Student: The target is a PRC-barrel domain-containing protein, with this sequence: MTTNPNATISKPSDSGRSIPPADDIRGRTVRDKDGAQLGKVHDLLIDAQDHRVRLLLVEHGGFLGLGATDSFIAVDDITTITDTVVNINHTREHVASAPACDPDLIDERSYHASIYGHYGSIPYWAAGYDYPGDYLGRTFMFM

The starting design is a 65-residue minibinder: SIYLSDEEADRIVDHFMDFYAKLAGKVSDAQYAQYFKNYLENNKPELSDEQIARLIRILLRKKNQ

Predicted complex (target, then binder):
Amino acid sequence: MTTNPNATISKPSDSGRSIPPADDIRGRTVRDKDGAQLGKVHDLLIDAQDHRVRLLLVEHGGFLGLGATDSFIAVDDITTITDTVVNINHTREHVASAPACDPDLIDERSYHASIYGHYGSIPYWAAGYDYPGDYLGRTFMFM
Amino acid sequence: SIYLSDEEADRIVDHFMDFYAKLAGKVSDAQYAQYFKNYLENNKPELSDEQIARLIRILLRKKNQ
């Protein structure tokens, strides 16, 4: 069997996997660093190798003035999660200037690097990387 | 903060470059420097604008070697 040494990133529906209800934050409102609405968590991007959520697919729904425009936001950029809200550590303006959301590049490491580089987050493939689950109180494991 | 030794500056730049090693050849100097600035602001908020500018100069020197 040939294995890809790079982590494979996919949506839960594309992989046939499910997320435990306690960790399924899809549908929650996303707020920026200042509390302004950014939209909703539309979907999650899952690392099949580590069984972890890596990115959020956020649907802005007009909150960035672009209608149905989406963004990928790393779980590393989440500051807090409540029952109804996901708060992130970046302004709405900074999110609006991020690399264009491109679903065709979903499994491309250089595209992920540009997202992490835009937000200044340590990439999940970096040596010494610590998954933020400890400070978020969630493992984001999927089945 | 006013003081940042040459050794510490070098370590900060090398650490960032290890994280993004495969990206350096795929982006412009300006984009690479912007990613580094974002990294420094996010992970080392104590750094002054002058220290960040110094670190960016070291970064771009190393990127183009």
């Amino acid at each position: 069997m040939t294995t890809n040494p790079n982590a494979t990133i996919s949506k839960p529906s594309d992989s046939g996997r499910s997320i435990p209800p306690a960790d399924d934050i899809r549908g929650r409102t996303v707020r920026d660093k200042d509390g302004a609405q950014l939209g909703k968590v539309h979907d999650l991007l899952i690392d099949a190798q580590d069984h972890r959520v890596r990115l959020l697919l956020v649907e802005h729904g007009g909150f960035l003035g672009l209608g149905a425009t989406d963004s990928f936001i790393a779980v590393d950029d989440i500051t807090t999660i409540t029952d109804t809200v996901v708060n992130i550590n970046h302004t709405r303006e900074h999110v609006a200037s991020a690399p264009a959301c491109d679903p065709d590049l979903i499994d491309e490491r250089s595209y992920h690097a540009s997202i992490y580089g835009h937000y200044g987050s340590i990439p999940y493939w970096a040596a010494g990387y610590d998954y933020p689950g400890d400070y978020l109180g969630r493992t984001f494991m999927f089945m | 903060s006013i003081y940042l030794s040459d050794e510490e500056a070098d370590r900060i730049v090398d650490h960032f470059m290890d994280f993004y090693a495969k990206l350096a050849g795929k982006v412009s100097d300006a984009q690479y420097a912007q990613y580094f600035k974002n990294y420094l602001e996010n992970n080392k908020p104590e750094l002054s604008d002058e220290q960040i500018a110094r670190l960016i100069r070291i970064l771009l020197r190393k990127k183009n070697q």

What is the site like?

Tutor: It centres on the target's helical stretch from R109 to Y119 and the following loop, G120 to A127. Small residues such as A113 and G117 lie among larger ones such as Y116, I122 and P123. The site also includes the acidic D76 and D77. All structures and outcomes here are computed, with each verdict coming from a modelled interface and none from an experiment.

Student: What does Y20F do in the binder's first helix?

Tutor: The start is our reference, the design to beat, but it has no reliable placement on the target, so Y20's partners are unknown. The replacement is predicted to be harmful. This mutant cannot be placed either, leaving the cost of losing the hydroxyl unexplained.

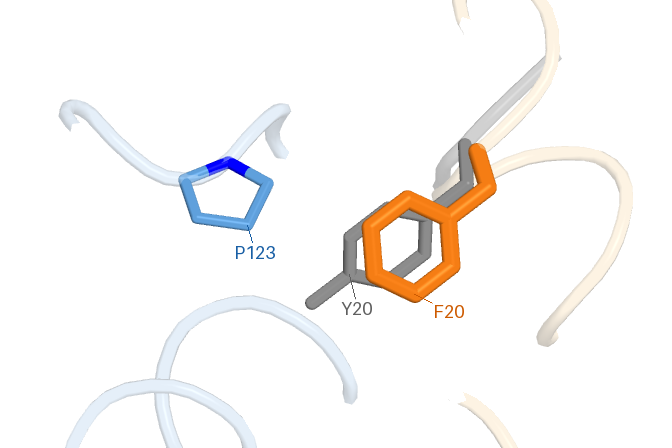
Y20F near target P123, with the old binder laid onto the new pose, the old side chain gray, the new one orange and target residues blue. Dashes in these pictures mark polar contacts in a single prediction; some don't hold up in repeat predictions, and the text doesn't count them.

Student: And I2P, in a loop, with Y35M in the second helix?

Tutor: Neither original residue has known contacts. Predicted affinity falls. The pose stays uncertain, and the two effects cannot be separated.

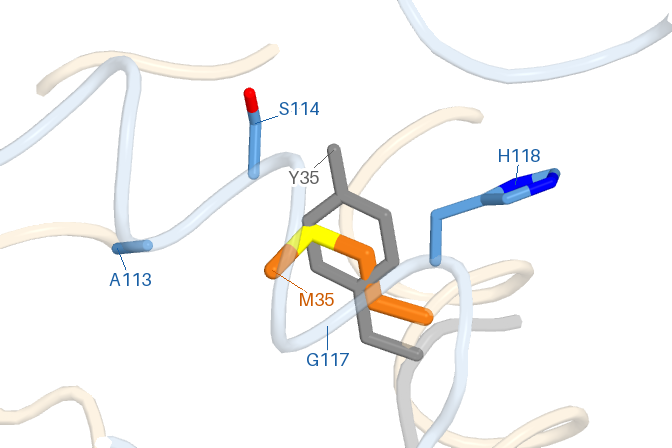
Y35M with target A113, S114, G117 and H118.

Student: What about L23R with N38Y?

Tutor: These change one residue in each helix, again with unknown partners. The mutant underperforms in silico. It adds a charge and a ring, but has no dependable pose to show what either does.

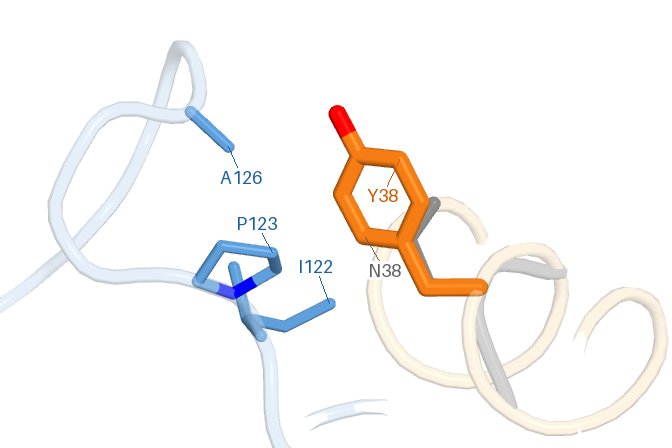
N38Y with target I122, P123 and A126, the old binder overlaid on the new pose.

Student: How does Y35F with N42D fare?

Tutor: Both are in the second helix, with no contacts to assign. Removing the hydroxyl while adding an acid is predicted to weaken binding. The placement remains unresolved.

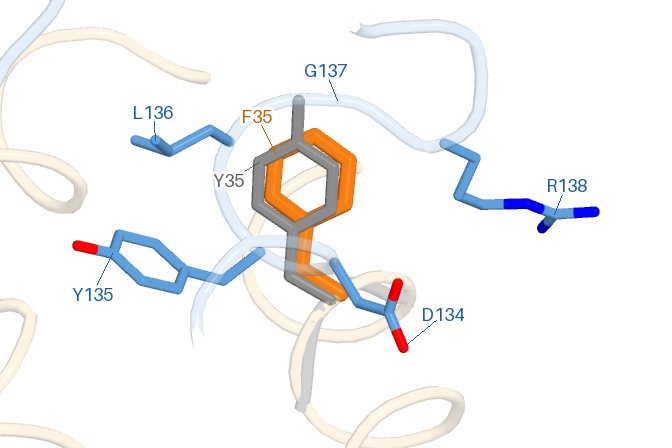
Y35F with target D134 to R138, the old binder overlaid on the new pose.

Student: And Y35D alone?

Tutor: This exchanges the ring, whose partners are unknown, for a short acid. It is predicted to be harmful, with no trustworthy structure to say why.

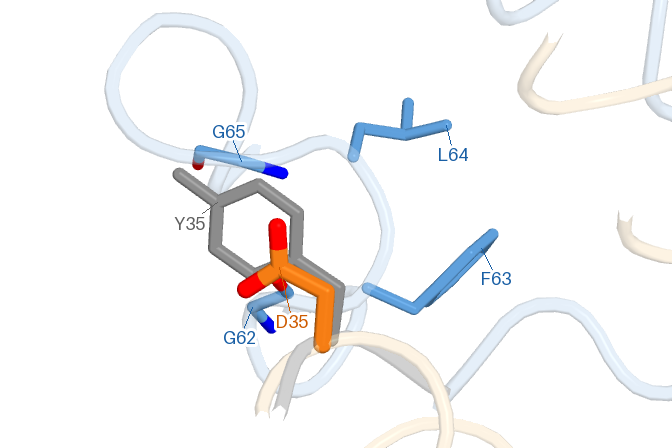
Y35D with target G62 to G65, the old binder overlaid on the new pose.

Student: What if Y20F and Y35F come together?

Tutor: Both unplaced tyrosines lose their hydroxyls, and predicted affinity falls. No clear pose emerges, and the start remains the reference.

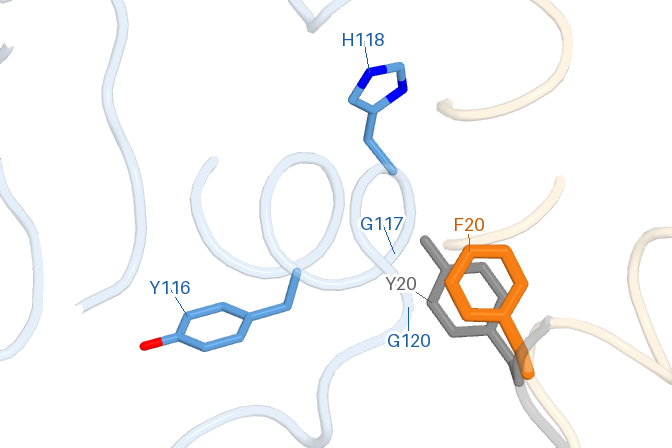
Y20F with target Y116, G117, H118 and G120, the old binder overlaid on the new pose.

Student: What about Y20F with N42K?

Tutor: Neither Y20 nor N42 has an established partner. The pair is predicted to strengthen binding and becomes the reference. There is now a credible pose: binder F20 rests against target A113, Y116, G117 and P123, while binder K42 forms a salt bridge with target D77, touches G120 and hydrogen-bonds to S121.

Since Y20F alone underperforms, the lysine makes the difference in this background, probably by pairing with the acid. Whether it needs F20 is untested.

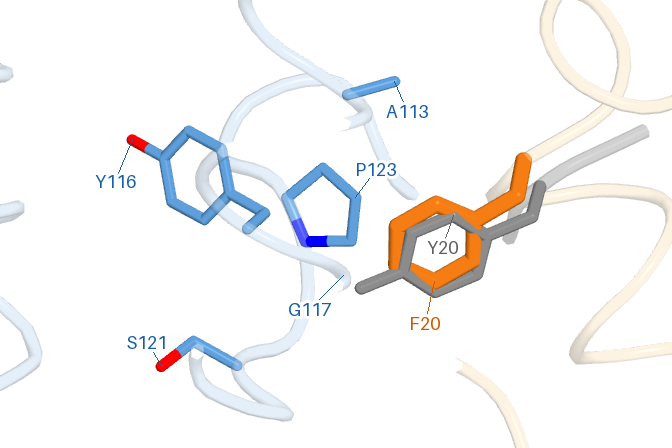
Y20F with target A113, Y116, G117, S121 and P123.

Student: What happens with Y35I and N43F?

Tutor: In the reference, binder Y35 lies against target S114, G117 and H118. Binder N43 hydrogen-bonds to the backbone of target G120 and touches I122. Predicted affinity falls sharply, and the pose becomes unreliable. Isoleucine may cover the helix poorly, and phenylalanine's side chain cannot make that hydrogen bond, so either could be responsible.

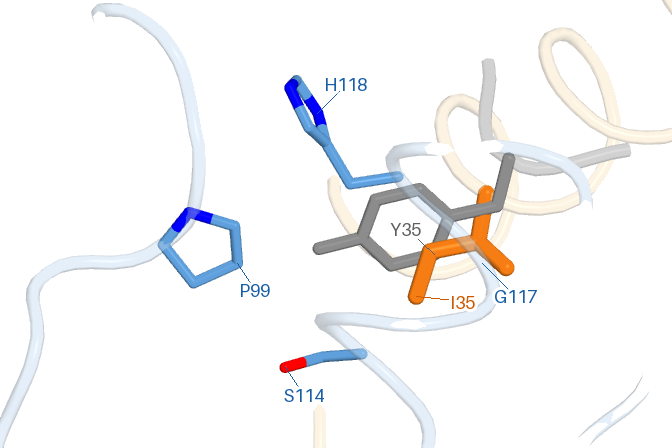
Y35I with target P99, S114, G117 and H118.

Student: And K26S with Y39T?

Tutor: K26, in a binder loop, touches target S110, while Y39 in the second helix only grazes target G120 and I122. The pair is predicted to diminish binding greatly. No dependable placement survives. Both side chains get shorter, but their modest contacts hardly explain so large a loss.

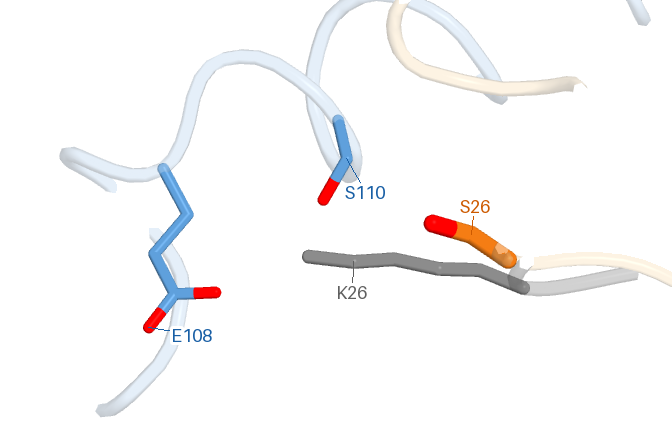
K26S with target E108 and S110.

Student: What does Y35A do?

Tutor: It removes the ring that spans target S114, G117 and H118, and is predicted to be harmful. Alanine reaches only G117, and binder L23 also loses touch with target S110. This single replacement suggests that a broad side chain is useful here, since glycine leaves the helix surface open for a ring to cover.

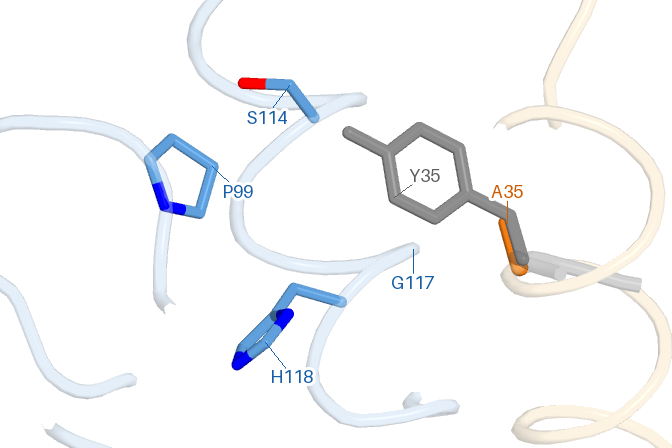
Y35A with target P99, S114, G117 and H118.

Student: How about K22D with Y39Q?

Tutor: K22, in the binder's first helix, contacts target S110, and binder Y39 brushes G120 and I122. The mutant underperforms badly in silico and cannot be placed with confidence. Both mutants that replace Y39 suffer large losses, hinting that its ring matters, but each carries a second replacement that could be to blame.

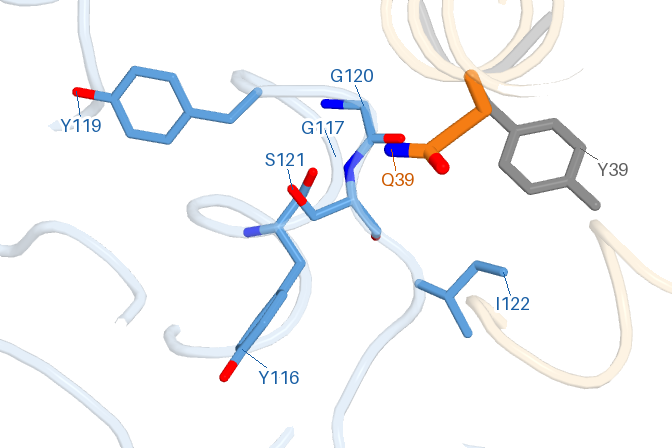
Y39Q with target Y116, G117 and Y119 to I122, the mutant laid onto the earlier design's pose.

Student: And L23S with K42T?

Tutor: Binder L23 sits against target S110, A113 and S114, while K42 engages target D77, G120 and S121. The pair is predicted to weaken binding. S23 instead meets target R109 and W125, hydrogen-bonding to the latter, and T42 keeps only G120. Binder F20 also loses target Y116, and binder Y35 loses H118. The new hydrogen bond apparently cannot repay the lost salt bridge and packing.

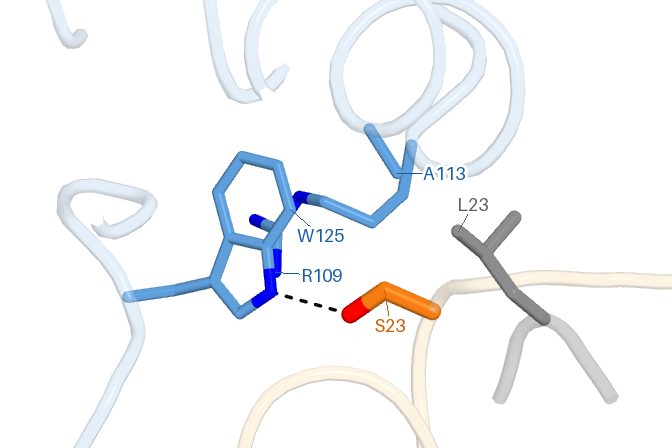
L23S with target R109, A113 and W125, the old binder overlaid on the new pose.

Student: What does K26Y do?

Tutor: The lysine leans on target S110, and predicted affinity falls when it is replaced. Tyrosine still touches S110, but elsewhere binder F19, L23 and N43 lose target P123, S110 and I122, respectively. The bulky ring may shift the binder without gaining a partner of its own.

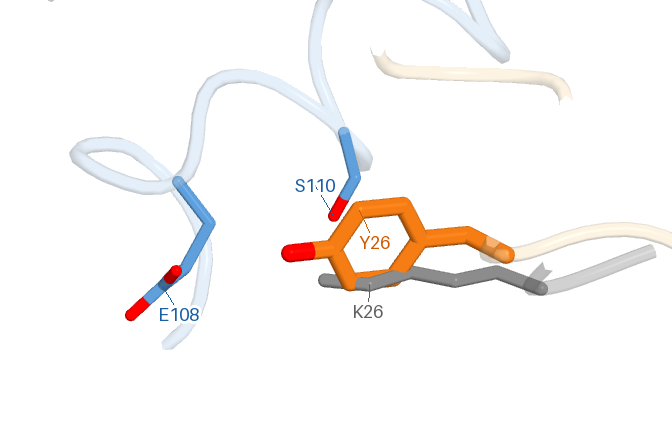
K26Y with target E108 and S110.

Student: And K22A?

Tutor: This lysine also touches target S110. The replacement is predicted to boost binding greatly, and it joins Y20F and N42K in the reference. A22 settles against target R109. Binder F19 gains target I122 but loses P123 and a backbone hydrogen bond to W125, while binder F20 loses A113. A plausible reason for the gain is that alanine removes a long, positive side chain near the positive R109, and it also favors a helix.

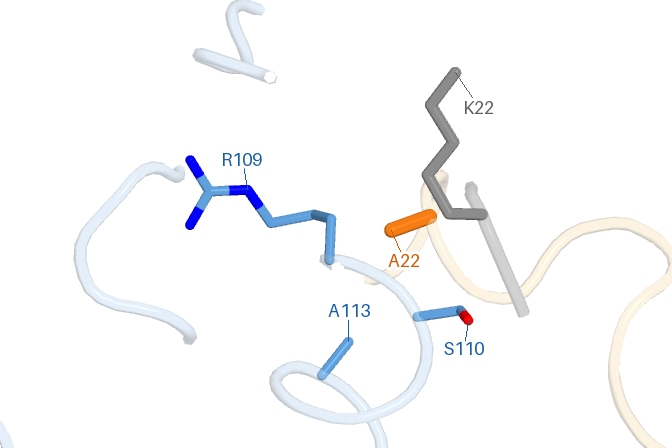
K22A with target R109, S110 and A113.

Student: What about D18V with A22S?

Tutor: D18, in the binder's first helix, has no consistent target contact, and A22 touches target R109. The mutant underperforms in silico. Yet S22 contacts R109 and S110 and hydrogen-bonds to the R109 backbone, and binder N43 gains target I122, so the contacts do not explain the loss. Serine and valine are both poorer helix formers than alanine, which might matter.

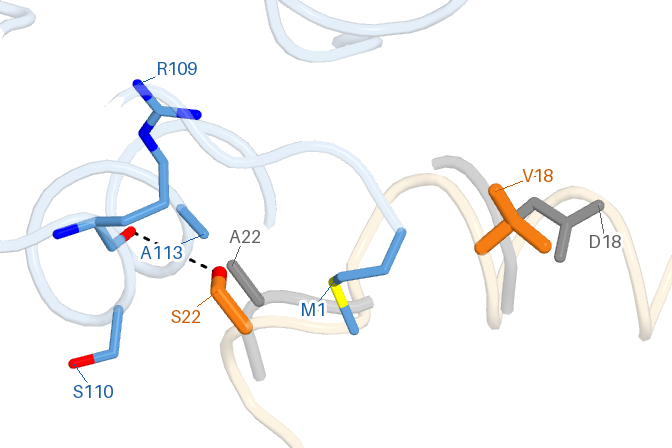
A22S and D18V with target M1, R109, S110 and A113.

Student: How does F20L fare?

Tutor: The binder's ring lies against target Y116, G117 and P123. Replacing it is predicted to diminish binding. Leucine keeps P123 and gains A113 but misses Y116 and G117, although binder F19 recovers its P123 contact and backbone hydrogen bond to W125. Being hydrophobic seems insufficient here, as the flat ring probably bridges the target's helix and loop better.

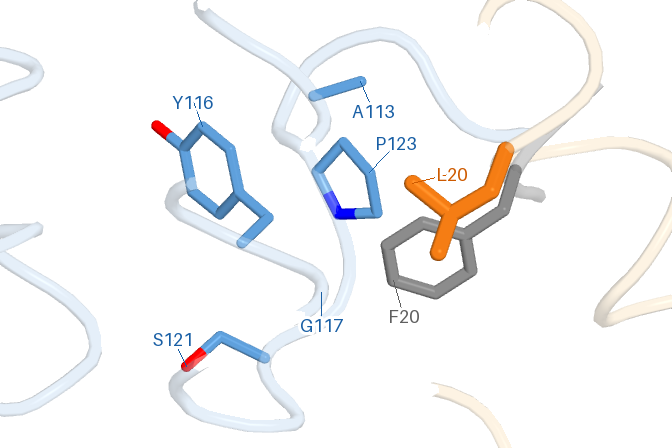
F20L with target A113, Y116, G117, S121 and P123.

Student: And F19A with K42R?

Tutor: Binder F19 touches target I122 and A126, and K42 has its salt bridge to target D77, contact with G120 and hydrogen bond to S121. The pair is predicted to be helpful and becomes the reference.

A19 retains I122. R42 keeps D77 and G120, trading the S121 bond for hydrogen bonds to the backbones of target D76 and Y119. Binder F20 adds target A113 and I122. Arginine's broad charged group can donate hydrogen bonds in several directions, and the smaller A19 may let F20 settle in, but neither replacement is tested alone.

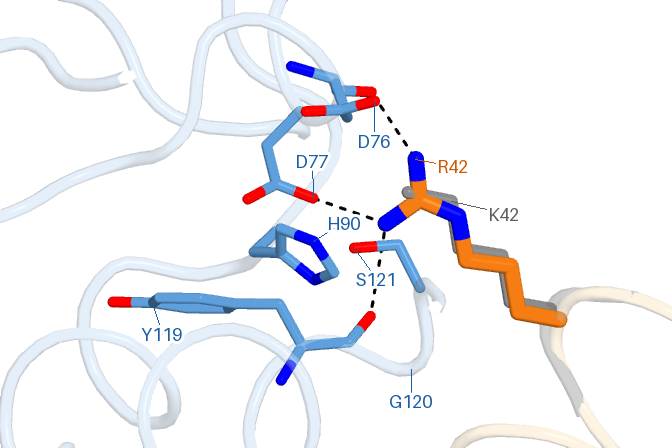
K42R with target D76, D77, H90, Y119, G120 and S121.

Student: Which design is best overall?

Tutor: That one, which far outperforms the start in silico and has a confidently modelled interface. It carries F19A, Y20F, K22A and N42R: SIYLSDEEADRIVDHFMDAFAALAGKVSDAQYAQYFKNYLERNKPELSDEQIARLIRILLRKKNQ

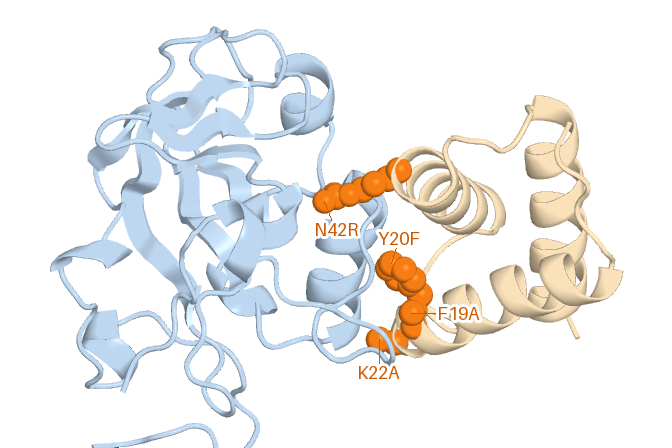
The whole final complex, with the target pale blue, the binder pale orange and side chains that differ from the start as orange spheres.

Student: So what does this target want from a binder?

Tutor: The predictions favor aromatic cover over the target's helix and loop, together with a positive charge facing D77. In the binder's first helix, that means phenylalanine at 20, reaching from target A113 to P123, and a small, uncharged alanine at 22 beside R109. Leucine at 23 lies along the target helix and alanine suffices at 19, though both are judged only from paired replacements.

In the second helix, they favor tyrosine at 35, over target S114, G117 and H118, and a long, positive side chain at 42, with arginine in the best design. Binder N38 hydrogen-bonds to the target backbone at G117 and H118, and N43 does so at G120. These amides look worth keeping, as does Y39 against target I122, though none is tested alone.

The predictions disfavor shrinking the rings at 20 and 35, putting lysine at 22, or exchanging K26 for tyrosine. Mutants with an acid or threonine at 42 also underperform, as do some that gain a hydrogen bond, so a new contact should be weighed against what changes around it.